# Reading a nanobody interface on a dehydratase, mutant by mutant

The surface this nanobody covers on a Pseudomonadota dehydratase includes a helix with both hydrophobic and charged side chains, a neighboring strand, and loops near the N-terminus. All structures and binding effects here come from calculation, with no laboratory measurement behind them.

Target sequence: MQFVIDPAHPCLPGHFPGHPIVPGVVLLDRVVEAIEADAGPLHGVRLPQVKFLQPLHPGEVARIELDGAAPRWRFRVMRDDVLLASGDVVAGGAP

Starting nanobody: QVQLQESGGGLVQPGGSLRLSCAASGSIKRILLMGWYRQAPGKQREQVATIVDDGSIYYADSVKGRFTISRDNAKNTVYLQMNSLKPEDTAVYYCNAFYWDLDDQLRYSWGQGTQVTVSS

Structure prediction before any mutation:
Amino acid sequence: MQFVIDPAHPCLPGHFPGHPIVPGVVLLDRVVEAIEADAGPLHGVRLPQVKFLQPLHPGEVARIELDGAAPRWRFRVMRDDVLLASGDVVAGGAP
Amino acid sequence: QVQLQESGGGLVQPGGSLRLSCAASGSIKRILLMGWYRQAPGKQREQVATIVDDGSIYYADSVKGRFTISRDNAKNTVYLQMNSLKPEDTAVYYCNAFYWDLDDQLRYSWGQGTQVTVSS
Repeated sequence: MQFVIDPAHPCLPGHFPGHPIVPGVVLLDRVVEAIEADAGPLHGVRLPQVKFLQPLHPGEVARIELDGAAPRWRFRVMRDDVLLASGDVVAGGAP
Repeated sequence: QVQLQESGGGLVQPGGSLRLSCAASGSIKRILLMGWYRQAPGKQREQVATIVDDGSIYYADSVKGRFTISRDNAKNTVYLQMNSLKPEDTAVYYCNAFYWDLDDQLRYSWGQGTQVTVSS
């Protein structure tokens, strides 16, 4: 799964002015979206071991690699062969 | 336990406006991101707009220039002002959030959704 963050309209106070960086939680939002596209809506989601290793800039292509199945997935966010972020997504489960 | 409560949906004619609200309540230490997604019947849920705690804002191309996301941090509430509504904007609109809870766990939650219908 791949995604690109549109460079045209980030509001980035407190980030590097003139050279914007995609906030790490936006990467996580796309990771959860990718899981839900296959597994359906998740509830009570926790992300216990998230690490942000390298920045992603708007306009750069990112790729999501997923391993596992409900209730626990492992993810890696890649730019080419560079690891940008990794961690786990754990569903809390329905009642 | 965190709850996201959407409101403000309804039936509106093409070209009309609506303002959605989403209030987050419960065991929240800090909200990192809030956003709006929508899902039309038979389609996948898609991003509409996202606001990050550093002020960054992202819009889907299909709503850019027509929708505006904003927030009130004191109330843990995000708003979506929707102008120039079109029939293709018809969907259930969901609020989401990434946040640190009071046990320092990073969590991700959805609201229950509010229906927006654009029809003559």

Numbering is sequential along each chain and follows no antibody scheme. At the start, the nanobody's CDR1 rests on the target helix at V25 and V26, CDR2 reaches the loops at I5 and P23, and CDR3 spans the helix and the strand at V45 to L47.

Mutations are always in the nanobody. Each mutant is built on and compared with the template, meaning the best design so far.

## R107P and Y108F

In CDR3, R107 lies against the target's like-charged R46. Y108 hydrogen-bonds to target D29, packs against V32 and V45, and pairs its backbone with V45.

The predicted effect is strongly negative, and no reliable pose emerges. Proline may distort the backbone where it pairs with the target strand, though Y108 loses its hydroxyl at the same time.

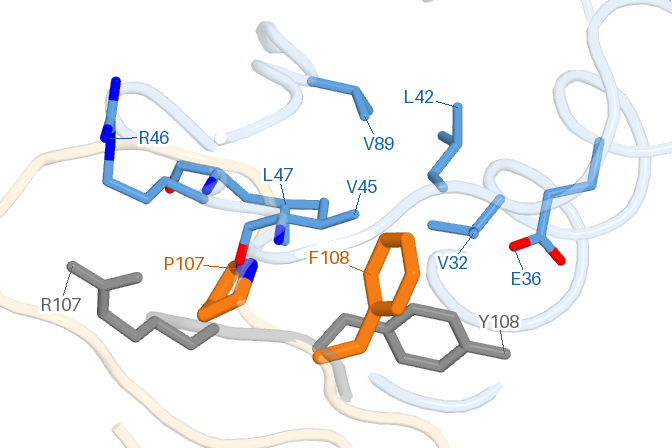
R107P and Y108F overlaid on the template's pose near target V32, V45 and R46, with old side chains gray, new ones orange and target residues blue. Each close-up shows one of several predicted models, with close polar atoms joined by dashes; the description keeps to bonds found in a majority of the models.

## V52M and R107E

V52 in CDR2 rests on target P23, while R107 faces target R46.

The pair is computed to be highly unfavorable, leaving the binding mode uncertain. Glutamate looks like a natural partner for R46, but any benefit is not enough here. Methionine might crowd P23, or glutamate might pack poorly.

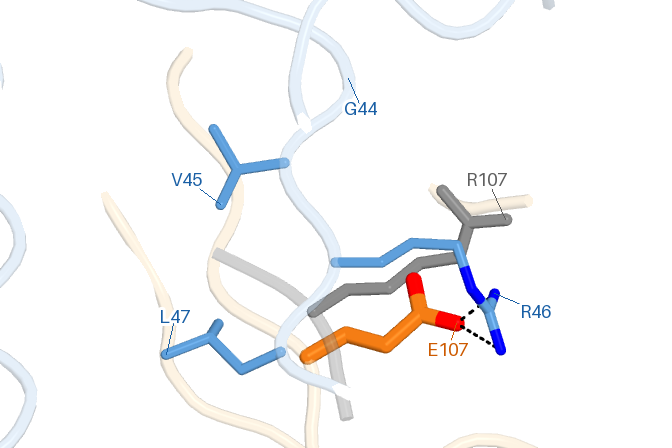
R107E beside target V45, R46 and L47.

## S56L and L106V

S56 only grazes target L12, P13 and P23. L106 contacts target L47 through both side-chain packing and a backbone hydrogen bond.

Here the predicted effect is sharply negative, with no trustworthy complex. Valine may be too short to reach L47, or leucine too bulky at 56.

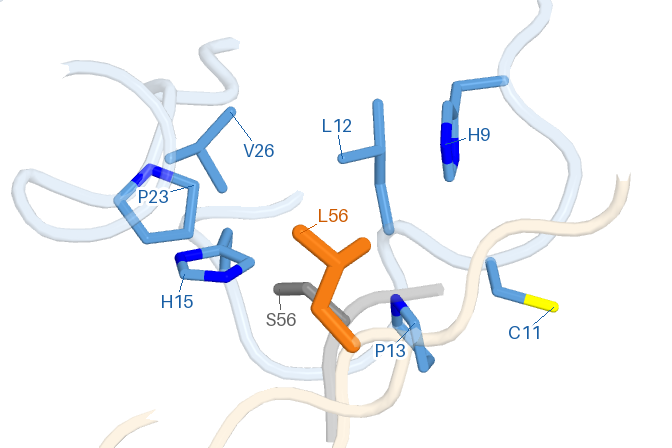
S56L near target L12, P13 and P23.

## I57L and Y58F

In CDR2, I57 brushes target P10, and Y58 sits against target I5, P23 and V26.

This mutant is computed to be favorable and becomes the template. L57 now packs against C11, F58 keeps I5 and V26, and the nanobody's L33 gains contact with D29. Leucine's different branching may fit the loop better, and a ring without a hydroxyl may suit these hydrophobic neighbors. Neither mutation can be credited alone.

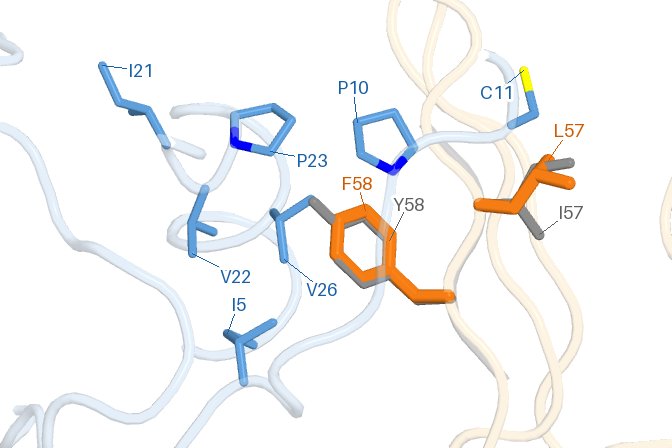
I57L and Y58F with target I5, C11, P23 and V26.

## L33D and F98N

L33 covers V25, V26 and D29 on the target helix. F98 lies among target V25, L28, D29, V32 and L47.

A large negative effect is predicted, and the nanobody cannot be placed with confidence. Both mutations put polar groups on a mostly hydrophobic patch, and the aspartate probably also repels D29.

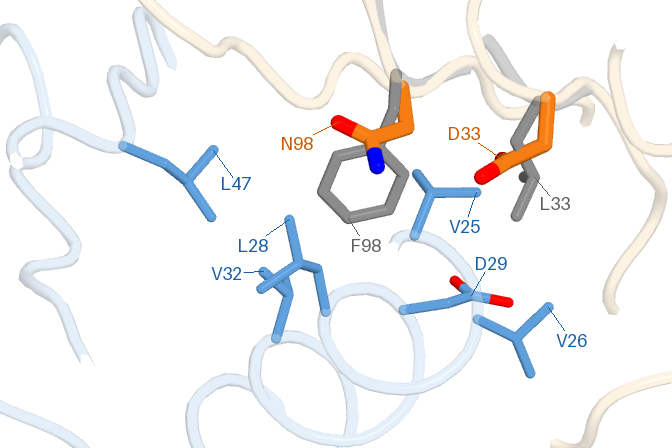
L33D and F98N superimposed on the template's pose, near target V25, D29 and L47.

## L106R and R107K

L106 holds target L47 by packing and backbone pairing, and R107 lies alongside target R46.

The change is computed to be very unfavorable, with no dependable pose. A likely reason is that arginine replaces a hydrophobic contact with more positive charge near R46, while lysine preserves the existing repulsion.

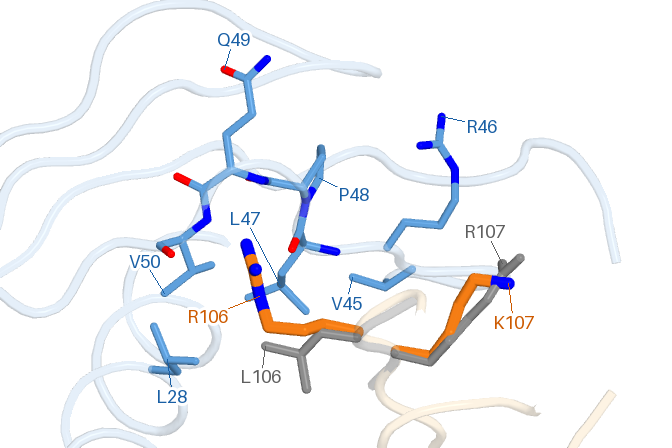
L106R and R107K laid over the template's pose at target R46 and L47.

## R107F and Y108H

R107 still meets target R46. In this template, Y108 packs against target V32 and V45 and bonds to the V45 backbone.

The predicted effect is positive, so both mutations carry forward. F107 packs against R46, where an aromatic ring removes the repulsion and could make a cation–π interaction. H108 keeps V32 and the backbone bond but gives up packing on V45, and the nanobody's Y37 loses target E33. The ring at 107 is a plausible source of the gain, though it is not tested alone.

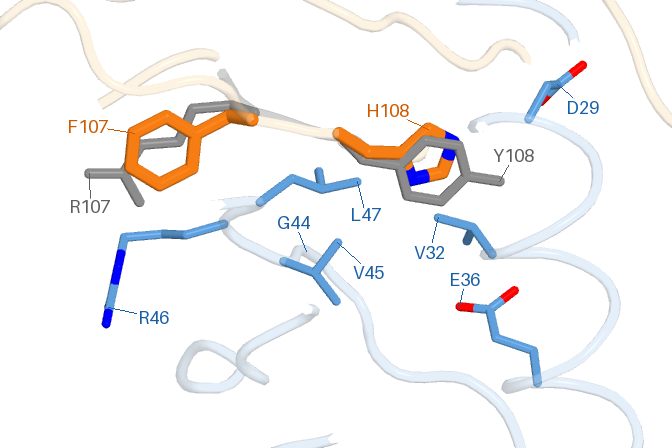
R107F and Y108H against target V32, V45 and R46.

## F58V and H108F

F58 now touches target I5, L12, P23 and V26. H108 contacts target V32 and the V45 backbone.

The predicted effect is neutral, and the template stays. V58 hardly reaches the target, and the nanobody's L57 and Y59 lose C11. Meanwhile, F108 restores V45 packing, and framework Y37 and Q44 pick up target E33 and A37, respectively. Losses on one side may cancel gains on the other.

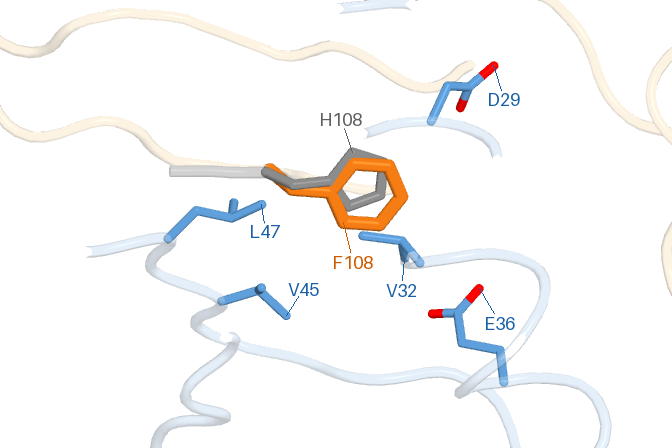
H108F beside target V32 and V45.

## T50R and D54L

Both CDR2 residues make only glancing contact, T50 with target D29 and D54 with target F16 and P23.

The computed outcome is essentially unchanged, so neither is kept. R50 packs against V26 but approaches the like-charged R30, and L54 finds no lasting partner. Nanobody Q47 gains hydrogen bonds to D29 and R30, and R45 reaches target P41, while L33, Y37 and F58 each lose some packing. This looks like an even trade.

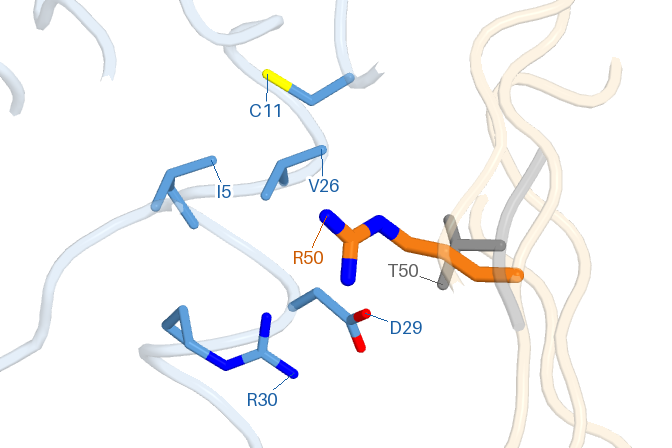
T50R near target V26, D29 and R30.

## K29R and D103G

Neither K29 in CDR1 nor D103 in CDR3 touches the target consistently.

No real effect is predicted, and the template stands. The new residues also stay clear of the target, which probably explains the indifference, although nanobody Y59 loses its contact with C11.

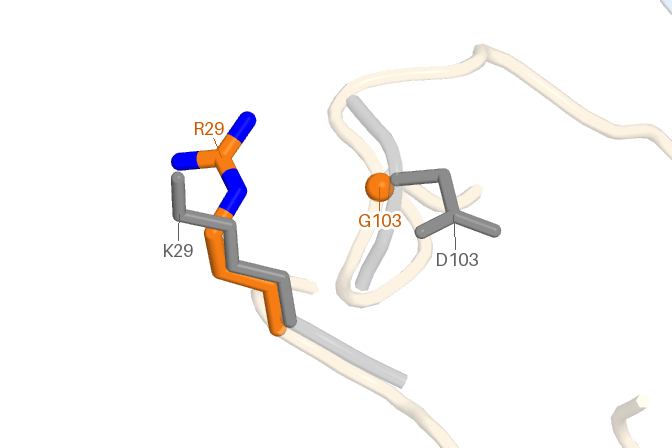
K29R and D103G, with no target residue close enough to draw.

## L32F and F107T

L32 in CDR1 leans on target V25, and F107 on target R46.

This combination is computed to be strongly unfavorable, and its pose is unresolved. Threonine offers little surface to cover R46, and phenylalanine may be too large beside V25. Either could be responsible.

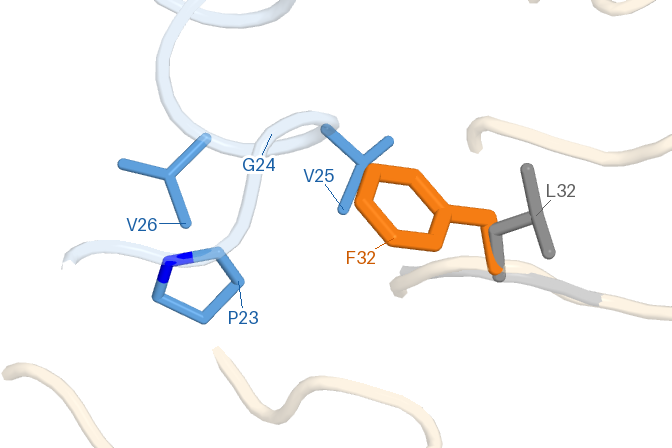
L32F placed on the template's pose, next to target V25.

## F98L and L106Q

F98 bridges the target's helix and its strand residue L47, which L106 also contacts.

The predicted effect is heavily negative, with no convincing placement. Shrinking one side chain and making the other polar probably undermines the hydrophobic cluster around L47.

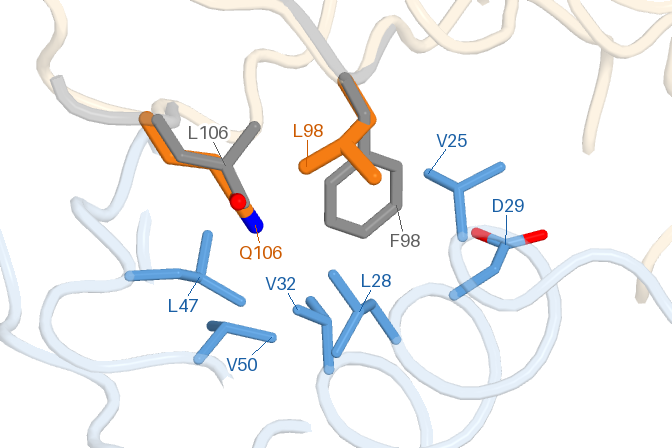
F98L and L106Q overlaid on the template's pose, near target L28, V32 and L47.

## D54N and F98W

D54 skims target F16 and P23, while F98 occupies the patch formed by target V25, L28, D29, V32 and L47.

The result is computed to be very unfavorable. Yet W98 keeps all those neighbors and adds a hydrogen bond to D29. N54 remains peripheral, and nanobody Y37 trades packing on D29 for packing and a hydrogen bond with E33. The contacts do not explain so large a drop, though the bigger ring may strain the fit.

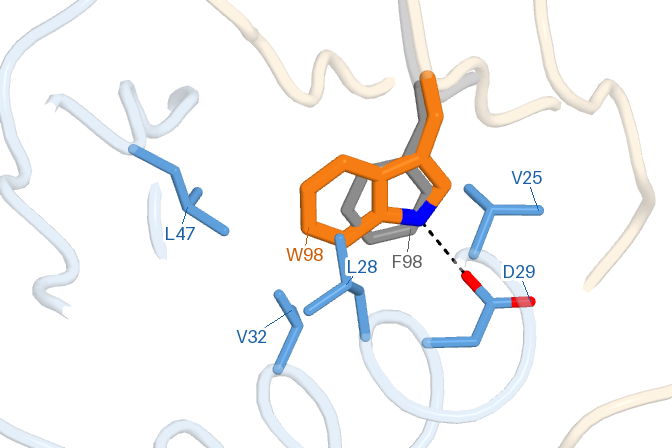
F98W among target V25, L28, D29, V32 and L47.

## Y59L and N96S

Y59 rests against target C11, and N96 hydrogen-bonds to target D29.

The predicted effect is negative by a wide margin, and no credible pose remains. Serine may be too short to reach D29. That seems the likelier cause, since Y59's contact with C11 has disappeared in neutral mutants.

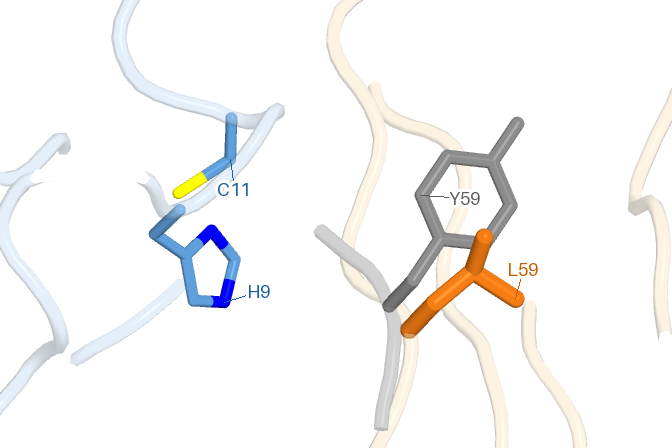
Y59L near target H9 and C11.

## D54N and F58W

D54 lightly touches target F16 and P23. F58 nestles among target I5, L12, P23 and V26.

This mutant is computed to be unfavorable. W58 makes no stable contact, N54 only grazes P23, and nanobody V52 loses V25, despite new hydrogen bonds from Q47 to D29 and R30. Tryptophan may not fit the space, but D54N appears in both unfavorable tryptophan mutants and could contribute.

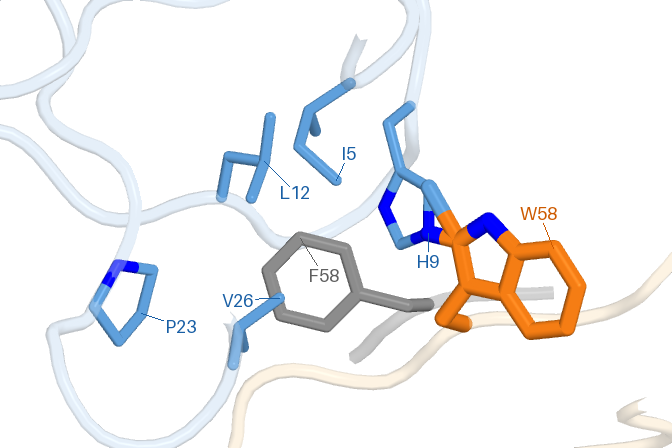
F58W with target I5, L12, P23 and V26.

## G55N and S109F

G55 in CDR2 has no regular target partner, and S109 in CDR3 just reaches target H43.

A positive effect is predicted, making this the new template. F109 packs against H43 and G44, and nanobody W110 gains packing and a backbone hydrogen bond with H43. Framework R45 reaches target P41, while Y59 loses C11. N55 only brushes C11 and P13, so the gain plausibly comes from the ring helping to extend the strand pairing, though the mutations are not separated.

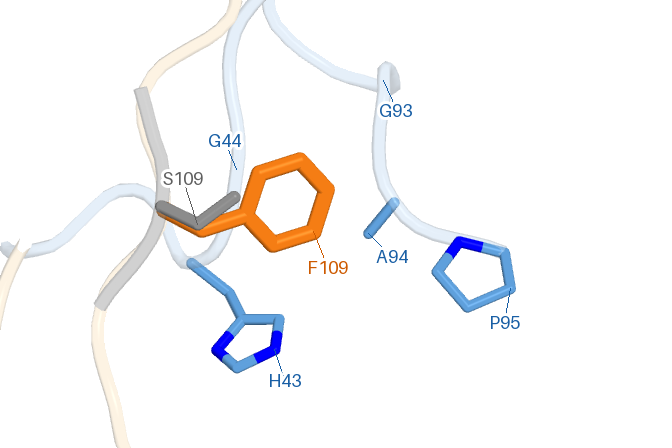
S109F against target H43 and G44.

## F98V and F109M

F98 sits between the target's helix and L47, and F109 covers target H43 and G44.

Together these are computed to be highly unfavorable, without a reliable pose. Both replacements are hydrophobic, so shape probably matters: valine fills much less space, and methionine lacks a flat face.

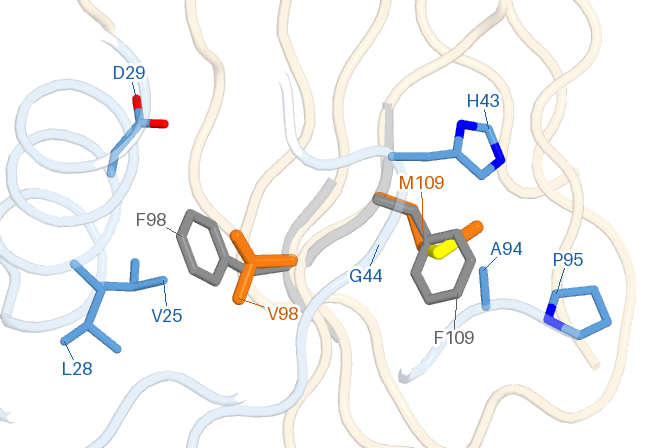
F98V and F109M superimposed on the template's pose, near target V25, L28, H43 and G44.

## N96F and F109L

N96 donates a hydrogen bond to target D29, while F109 lies over target H43 and G44.

The predicted effect is strongly negative, and the binding mode is uncertain. Phenylalanine cannot replace the bond to D29 and may crowd it, while leucine may cover H43 and G44 less well.

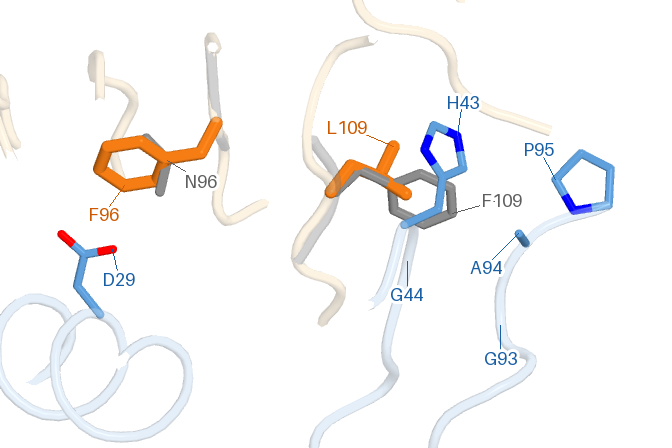
N96F and F109L laid over the template's pose, near target D29, H43 and G44.

## What the target wants from a binder

The best design carries G55N, I57L, Y58F, R107F, Y108H and S109F. It is computed to be far more favorable than the start, with a confidently modelled interface.

Final nanobody: QVQLQESGGGLVQPGGSLRLSCAASGSIKRILLMGWYRQAPGKQREQVATIVDDNSLFYADSVKGRFTISRDNAKNTVYLQMNSLKPEDTAVYYCNAFYWDLDDQLFHFWGQGTQVTVSS

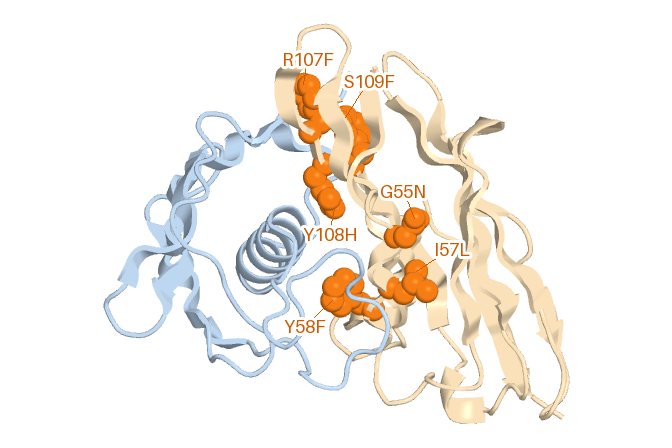
The final complex, with the target pale blue, the nanobody pale orange and side chains that differ from the start as orange spheres.

The predictions favor hydrophobic coverage of the target's helix and adjoining L47, supplied by nanobody L32, L33, F98 and L106. Phenylalanine looks best at 98, where every mutant with a smaller, larger or polar residue fares much worse. Within this region, target D29 appears to need hydrogen-bond donors, here N96 and Y37.

Along the strand, the models favor backbone pairing of nanobody L106, H108 and W110 with target L47, V45 and H43, respectively. Aromatic rings suit 107, over R46, and 109, over H43 and G44, while 108 accepts several ring types. At the loops, they favor L57 against target C11 and F58 against I5, L12 and V26, with nanobody K64 keeping its salt bridge to target D6.

The predictions argue against proline in the paired strand, charged or polar replacements in the hydrophobic cluster, tryptophan at 58 or 98, and giving up N96. Because every mutant changes two residues, these preferences for individual positions remain inferences.